Mutating a nanobody against the MGS-like domain of carbamoyl phosphate synthase

The target is the MGS-like domain of the carbamoyl phosphate synthase large chain from Macrococcus caseolyticus: LQVKDHGTVLITVADKDKAEALGLAKRFHEVGYRIMATSGTAKLLKENDIPVVEVSKIGNEFNLLDVIRDGHVQIVINTMTKGKQIERDGFQIRRDSVDNGVPCLTSLDTARALLEVIESMTFNMNQM

The starting binder is a nanobody of 112 residues: EVQLVESGGGLVQAGGSLRLSCVASGIIDIDYNMAWYRQPPGNERDWVATIIRNIKLYADSVKGRFTVSRDNAKNTLYLQMNSLEPEDTATYYCWDDFNGIWGQGTLVTVSS

A model of the two together, with the target as the first chain:
């Protein structure tokens, strides 16, 4: 895993996860990632001064599936796993992510662990 | 139509080791995210480990003791558990991120 330039992380999480996701989004932003999010998550990030690009839900033009398919997203965080494990929209997100080689994380624990690795790599690059 | 079947659980003394297996049937994308979770008695499922391609991620409570791996030729995800502690007692579940599917679980009991 190599982090050289700004990548994009797409965040679409259940309401109960939004507070924890805010902290992770801030940390992703600090290491140079752009943040994309669906409306509820995007509102929370904006209220906390985290730059975010809002993406539309599935069914609208230029929705989150379009950004995944176009190669704009390097990491997807979709956390329906702490409540309901399966939903129709969540399945489509995961399917398109796999089809386009994009990691799709369904747990904030996994997302935090991956971010810690990314932070370690970014810190090392910045010390060069 | 994808099914996950865990095996390898059992009773083991503290300090011992177990290797769990999760065999996938049907069509899966094993190159993508698969994970192990565990559910201690009377508690919610907790994340244990995730494998993303060749990247292995672990919960703090199991780092250095557990290793996740997979064998794509056998459609099998593994969890090697070393230095087991009574706190590791739980039903261990395999999770397929792509299909959103849980296995049936395999019980691990670690005695003092």
């Amino acid at each position: 895993l190599q982090v050289k330039d700004h990548g994009t992380v797409l965040i679409t999480v259940a309401d109960k996860d939004k507070a924890e996701a805010l902290g992770l989004a801030k940390r992703f932003h600090e290491v140079g990632y752009r943040i994309m999010a669906t409306s509820g998550t995007a509102k929370l990030l904006k209220e906390n001064d985290i730059p975010v690009v809002e993406v539309s839900k599935i069914g609208n033009e230029f929705n989150l599936l379009d950004v995944i398919r176009d190669g704009h997203v390097q990491i997807v965080i979709n956390t329906m796993t702490k409540g309901k494990q399966i939903e129709r929209d969540g399945f489509q997100i995961r399917r398109d992510s796999v089809d386009n080689g994009v990691p799709c994380l369904t747990s904030l624990d996994t997302a935090r662990a991956l971010l810690e690795v990314i932070e370690s790599m970014t810190f090392n690059m910045n010390q060069m | 139509e994808v099914q996950l079947v865990e095996s390898g659980g059992g009773l083991v003394q503290a300090g011992g080791s177990l290797r769990l297996s999760c065999v996938a049937s049907g069509i899966i994308d094993i190159d993508y995210n698969m994970a192990w979770y565990r559910q201690p008695p009377g508690n919610e499922r907790d994340w244990v480990a995730t494998i993303i391609r060749n990247i292995k991620l672990y919960a703090d409570s199991v780092k250095g003791r557990f290793t996740v791996s997979r064998d794509n030729a056998k459609n099998t995800l593994y969890l090697q558990m070393n230095s087991l502690e009574p706190e590791d007692t739980a039903t261990y579940y395999c999770w397929d991120d792509f299909n959103g599917i849980w296995g049936q679980g395999t019980l691990v009991t670690v005695s003092s």

The site on the target includes Phe91, Arg94, Arg95, Val98, Asp109, Thr110, Ala113, Leu114 and Val117 in helices, along with Leu1, Val3, Thr81, Gly101 and Pro103 through Ser107 in loops. Residues are numbered sequentially along each chain, without an antibody numbering scheme.

All structures and binding changes here are computed, and none has been checked by experiment. Each mutant is compared with the parent sequence, meaning the best design up to that point. The first parent is the starting nanobody, which cannot be placed on the target with confidence.

With Y32A, in CDR1, predicted binding is improved. The nanobody now takes up a defined position, although Ala32 itself makes no lasting contact with the target. The benefit is probably indirect: removing the bulky ring may let the loop settle or the neighboring residues approach. Y32A enters the parent sequence.

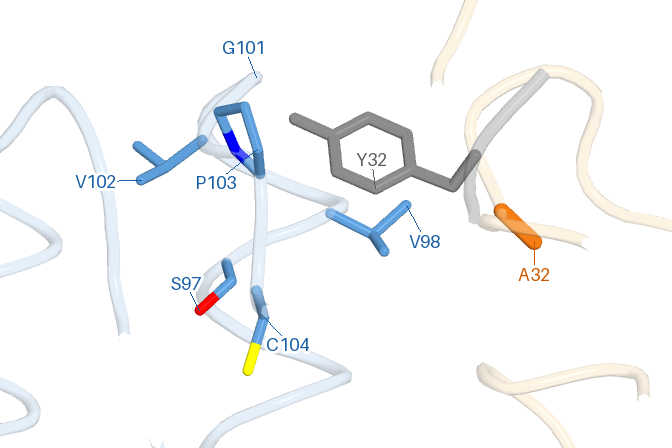
Y32A near target residues Val98, Gly101 and Pro103, with the old side chain in gray, the new one in orange and the target's residues in blue. Throughout, dashed lines are the polar contacts of just the one model drawn; the text goes by what most predictions agree on, which may be fewer bonds.

F98G, in CDR3, is predicted to diminish binding. The binder's Phe98 lies against the target's Arg94, Arg95 and Val98, where an aromatic ring can cover both the valine and the long hydrocarbon stems of the arginines. Glycine offers no such surface, and the mutant has no reliable docking position.

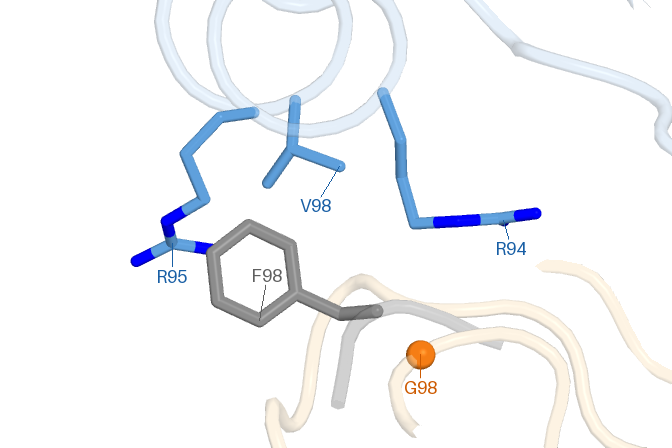
F98G with target residues Arg94, Arg95 and Val98.

Predicted affinity rises with I55L in CDR2. Ile55 rests on the target's Val3 and Leu114, whereas Leu55 rests on Leu1 and Val3. Elsewhere, the framework residue Tyr37 gains a hydrogen bond to the target's Ser107. Leucine is just as greasy as isoleucine but branches farther from the backbone, which may let the nanobody sit more comfortably. I55L is carried forward.

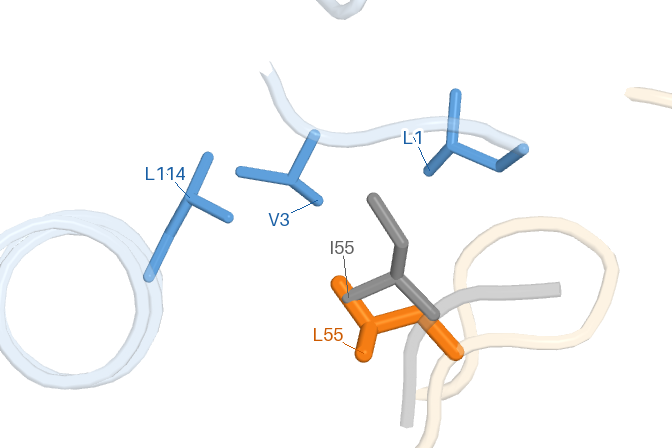
I55L with target residues Leu1, Val3 and Leu114.

Combining L55M in CDR2 with W95N in CDR3 has a negative predicted effect. Met55 keeps the contacts with Leu1 and Val3 and also reaches Leu114. Asn95, however, gives up the packing of Trp95 against the target's Met80, and the backbone of the binder's Asp97 loses its hydrogen bond to Arg94. The missing tryptophan is a plausible cause, but the two mutations are not tested separately.

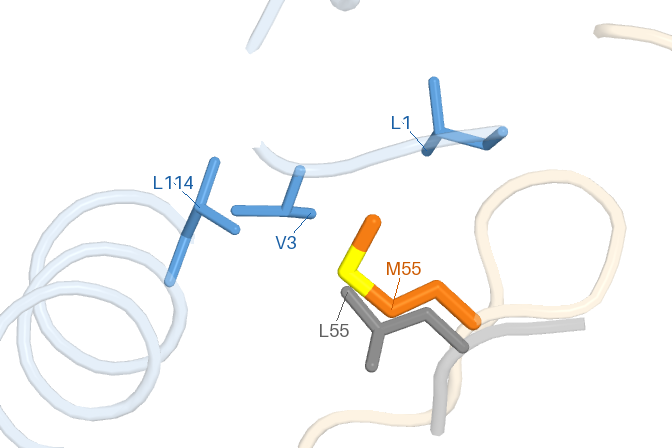
L55M with target residues Leu1, Val3 and Leu114.

For D29I in CDR1 together with I52T in CDR2, predicted binding is sharply reduced. In the parent, Asp29 only grazes the target's Val98, while Ile52 packs against Leu1. The mutant cannot be placed reliably. A smaller, more polar threonine may be a poor partner for Leu1, though the loss of charge at position 29 could matter too.

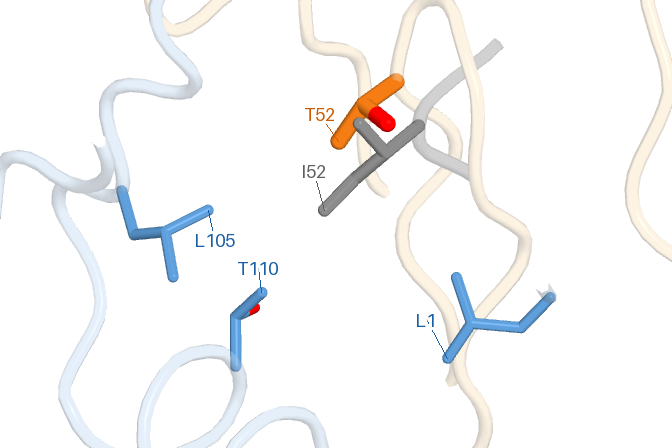
I52T with target residues Leu1, Leu105 and Thr110.

F98R is predicted to be strongly deleterious. In the current parent, Phe98 contacts the target's Phe91, Arg94, Arg95 and Val98, and its backbone forms a hydrogen bond with Arg94. Arginine would put a positive charge beside the target's own arginines and remove the ring, which probably explains why no convincing complex emerges.

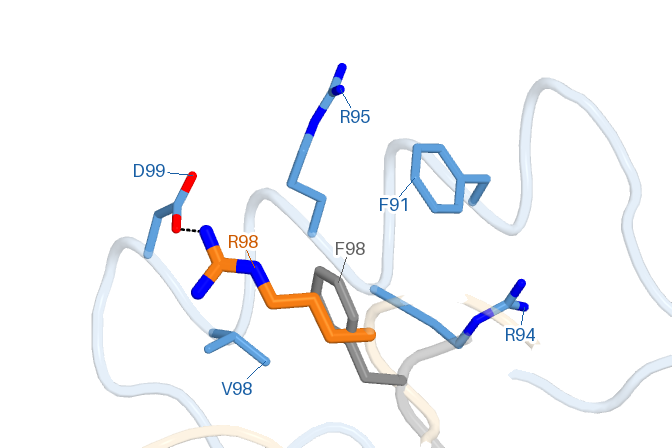
F98R with target residues Phe91, Arg94, Arg95 and Val98.

Predicted affinity falls steeply with D97T in CDR3. Asp97 packs against the target's Thr106 and forms a hydrogen bond with it, while its backbone bonds to Arg94. With threonine, the binding position becomes uncertain. A hydroxyl on a short, branched side chain seems unable to stand in for the carboxylate.

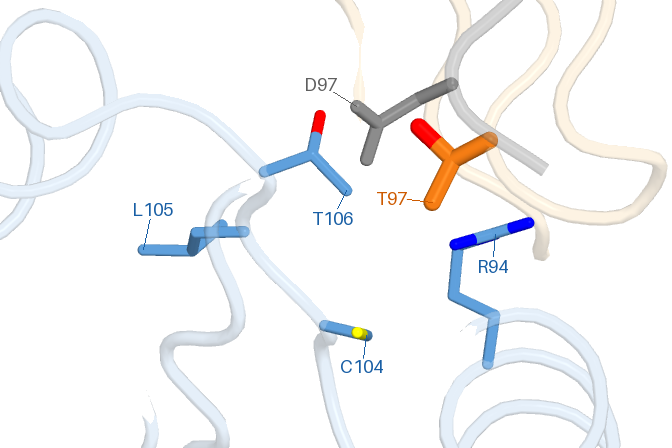
D97T with target residues Arg94, Leu105 and Thr106.

The predicted effect of I52P is strongly negative. Ile52 supplies a nonpolar contact with the target's Leu1, and the proline mutant has no well-defined place on the target. Proline has less reach, restricts the backbone and lacks an amide hydrogen, so it may disturb the shape of CDR2 as well as this contact.

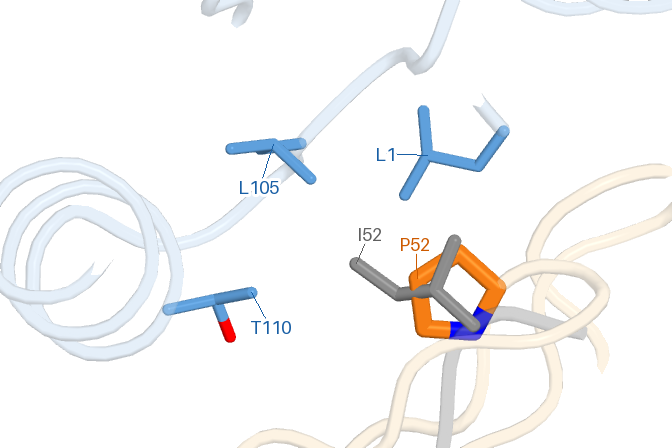
I52P with target residues Leu1, Leu105 and Thr110.

D97Q is predicted to diminish binding greatly. Glutamine can form hydrogen bonds, but it is longer than aspartate and uncharged, and no dependable arrangement replaces the parent's contacts with Thr106 and Arg94. Taken with D97T, this suggests that polarity is not enough at position 97 and that aspartate's length, charge or both are needed.

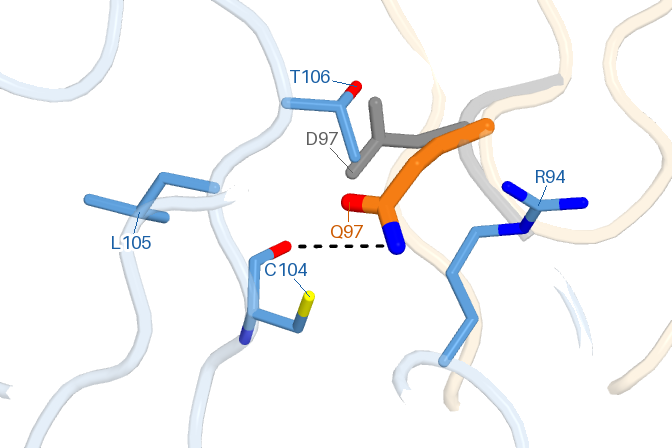
D97Q with target residues Arg94, Leu105 and Thr106.

With T50W in CDR2 and G100M in CDR3, predicted binding is greatly reduced. Thr50 sits against the target's Thr110 and shares a hydrogen bond with it, while Gly100 just brushes Met80 and Arg94. Both mutations add bulk, and the mutant fails to dock convincingly. Tryptophan may be too large for the space by Thr110, but its effect cannot be separated from the methionine's.

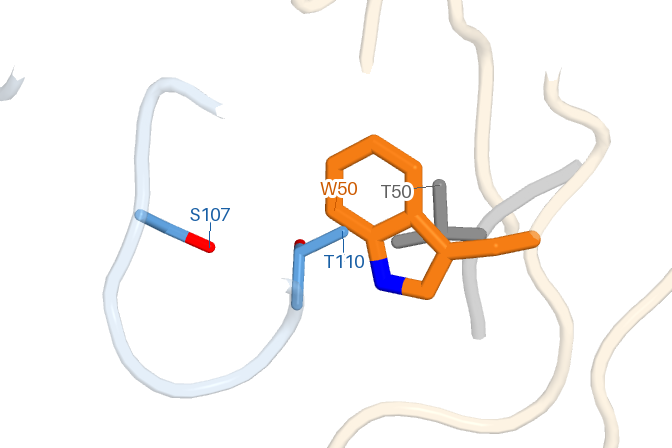
T50W with target residues Ser107 and Thr110.

R53S, in CDR2, is predicted to be deleterious. Both arginine and serine pack against the target's Leu1, so the contacts do not explain the difference. The longer side chain may simply provide more surface.

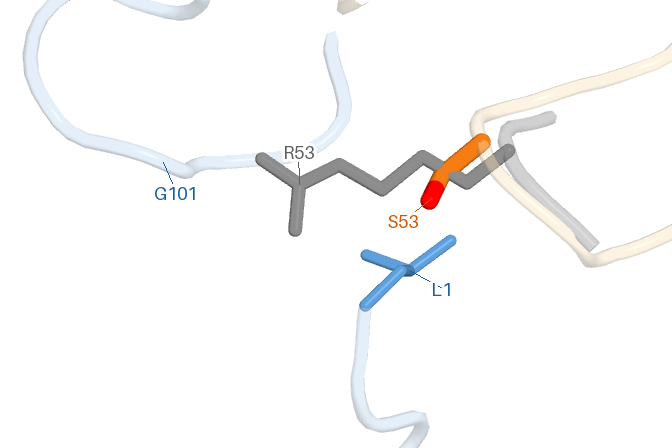
R53S with target residues Leu1 and Gly101.

Pairing N33R in CDR1 with N54S in CDR2 makes predicted affinity fall a long way. Both asparagines form hydrogen bonds with the target's backbone, Asn33 at Cys104 and Asn54 at Leu1. Such bonds depend on reach, and arginine is much longer than asparagine while serine is shorter. The mutant's position is unresolved, and either mutation could be responsible.

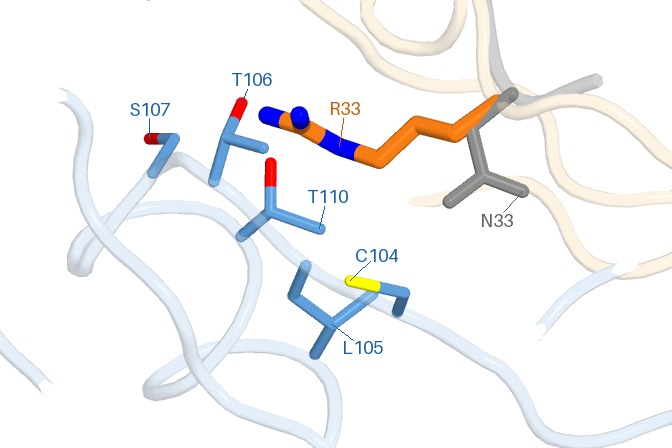
N33R, laid onto the parent's pose, with target residues Cys104, Leu105, Thr106, Ser107 and Thr110.

L57M, in CDR2, has a negative predicted effect. Leu57 lies on the target's helical residues Ala113 and Leu114, and methionine keeps those contacts while extending to Val117. Touching more of the target does not help here, perhaps because the flexible methionine fits less snugly than a compact leucine.

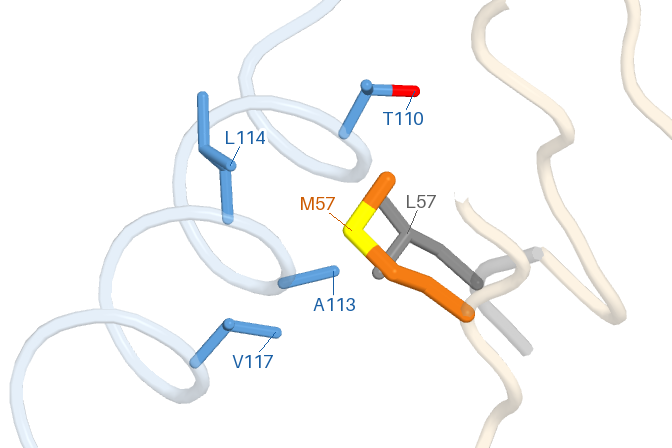
L57M with target residues Ala113, Leu114 and Val117.

Predicted binding is reduced by N54I. Isoleucine's side chain cannot make the hydrogen bond that Asn54 forms with the backbone of the target's Leu1, and it hardly touches that residue. Over in CDR3, Asp97 trades its backbone hydrogen bond with Arg94 for a bond to the backbone of Thr106. Position 54 appears to be more useful as a polar partner than as a greasy one.

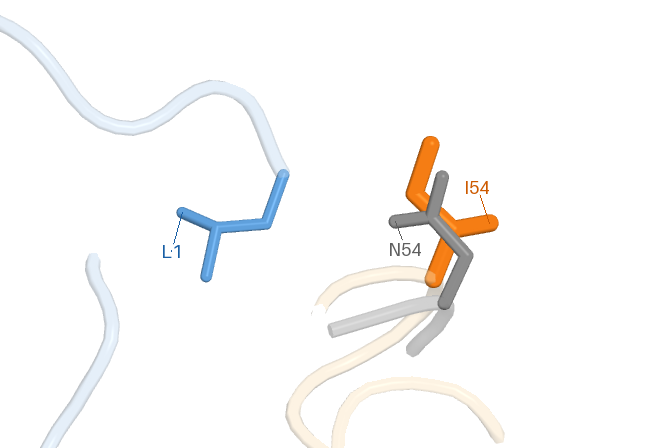
N54I with target residue Leu1.

D31G in CDR1 and G100V in CDR3 together are predicted to boost binding greatly. Asp31 has no persistent contact, whereas Gly31 lightly touches the target's Val98. Position 100 goes from brushing Met80 and Arg94 to brushing Thr81 and Arg94. Asp97 makes the same hydrogen bond trade as in N54I, so that alone is unlikely to account for the gain. These small shifts leave the result largely unexplained; glycine may free CDR1, or valine may steady CDR3. Both mutations join the parent sequence, with neither one's share known.

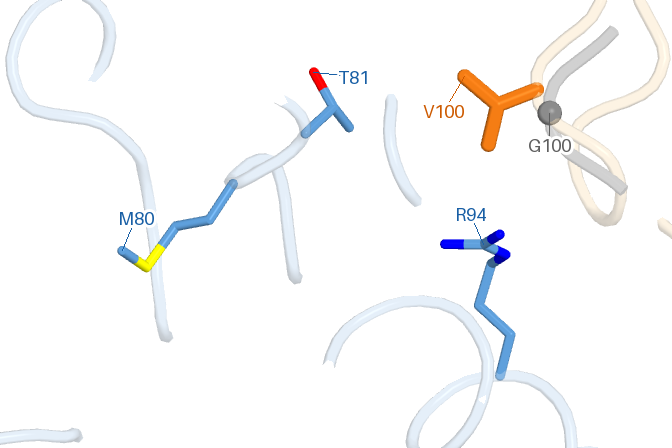
G100V with target residues Met80, Thr81 and Arg94.

L57W combined with F98L is predicted to be highly deleterious. One mutation puts a large ring where Leu57 meets the target's Ala113 and Leu114, and the other removes the ring that covers Phe91, Arg94, Arg95 and Val98. No credible binding position remains. Crowding at 57, poorer coverage at 98 or both could be the cause.

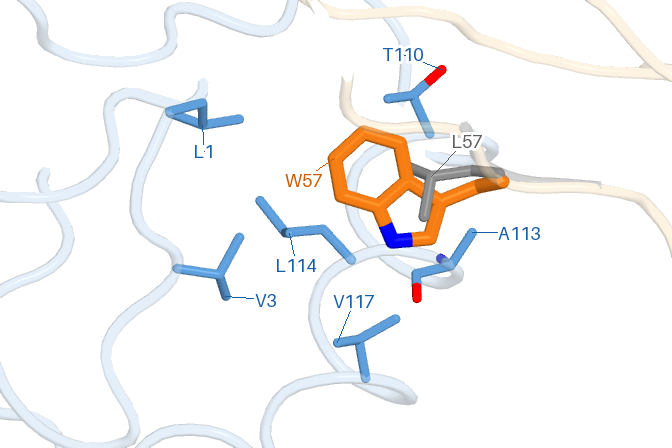
L57W, laid onto the parent's pose, with target residues Thr110, Ala113, Leu114 and Val117.

With L57Y, predicted affinity falls sharply. Leucine's packing on Ala113 and Leu114 gives way to a complex that cannot be modelled with confidence. Methionine, tyrosine and tryptophan all reach farther than leucine, so the results at this position are consistent with limited room against the target helix.

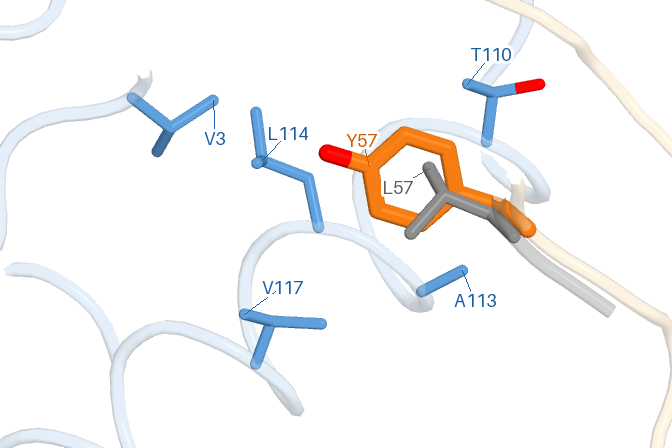
L57Y with target residues Thr110, Ala113, Leu114 and Val117.

Introduced into the current parent, D97T has a strongly negative predicted effect. Asp97 now packs on the target's Thr106 and forms hydrogen bonds with both its side chain and its backbone. Threonine again leaves the nanobody without a settled position, suggesting that the need for aspartate persists after the changes at 31 and 100.

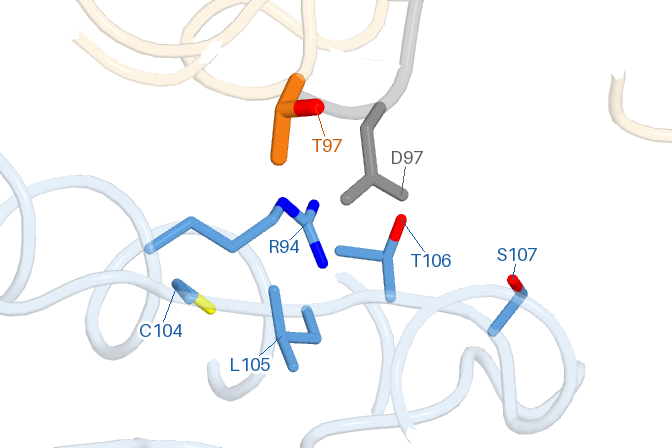
D97T with target residues Arg94, Thr106 and Ser107.

T50I is predicted to diminish binding. Isoleucine is branched like threonine and still packs against the target's Thr110, but it has no hydroxyl and the hydrogen bond disappears. That bond is probably a useful part of what Thr50 contributes.

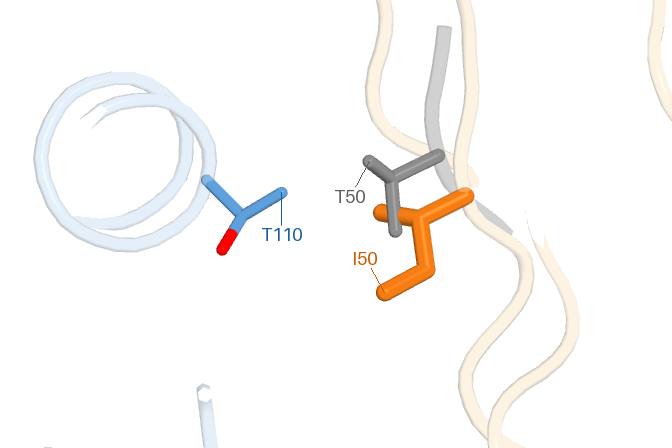
T50I with target residue Thr110.

The best design overall carries D31G, Y32A, I55L and G100V: EVQLVESGGGLVQAGGSLRLSCVASGIIDIGANMAWYRQPPGNERDWVATIIRNLKLYADSVKGRFTVSRDNAKNTLYLQMNSLEPEDTATYYCWDDFNVIWGQGTLVTVSS

Its predicted binding is greatly improved over the start, and the modelled interface is moderately confident.

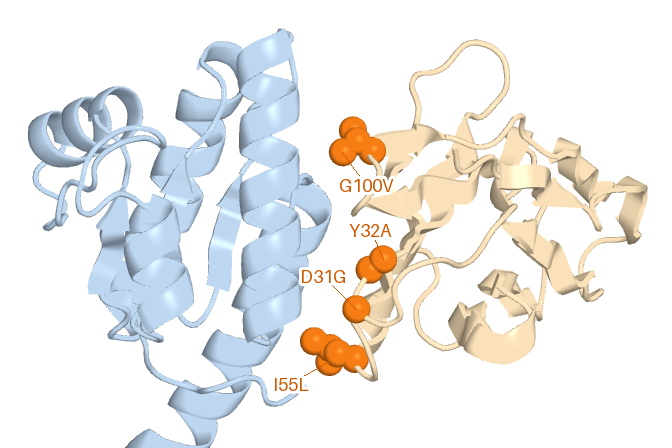
The whole final complex, with the target in pale blue, the binder in pale orange and the side chains that differ from the start as orange spheres.

For this target, the predictions favor a binder that holds the center of the site with short polar side chains. These are Asp97 against the target's Thr106, Thr50 against Thr110, and Asn33 against the backbone of Cys104, although Asn33 is only tested as part of a pair. In the final model, the binder's Tyr37 adds a hydrogen bond to Ser107, Trp47 packs on Asp109 and Ala113, and Asp29 forms a salt bridge with Arg95.

On one side of that center, the predictions favor an aromatic ring, Phe98, over the target's Phe91, Arg94, Arg95 and Val98. On the other, they favor Ile52, Arg53 and Leu55 packed around the target's Leu1, Asn54 bonded to its backbone, and a compact Leu57 on Ala113 and Leu114. Closer to the rim, alanine is preferred over tyrosine at binder position 32, and Gly31 and Val100 are favored as a pair.

The changes to avoid, by these predictions, are removing the ring at 98 or putting a positive charge there, replacing Asp97 even with another polar residue, and trading the hydrogen bonds at 50 and 54 for nonpolar side chains. Proline at 52, a short serine at 53 and longer or bulkier residues at 57 are also disfavored.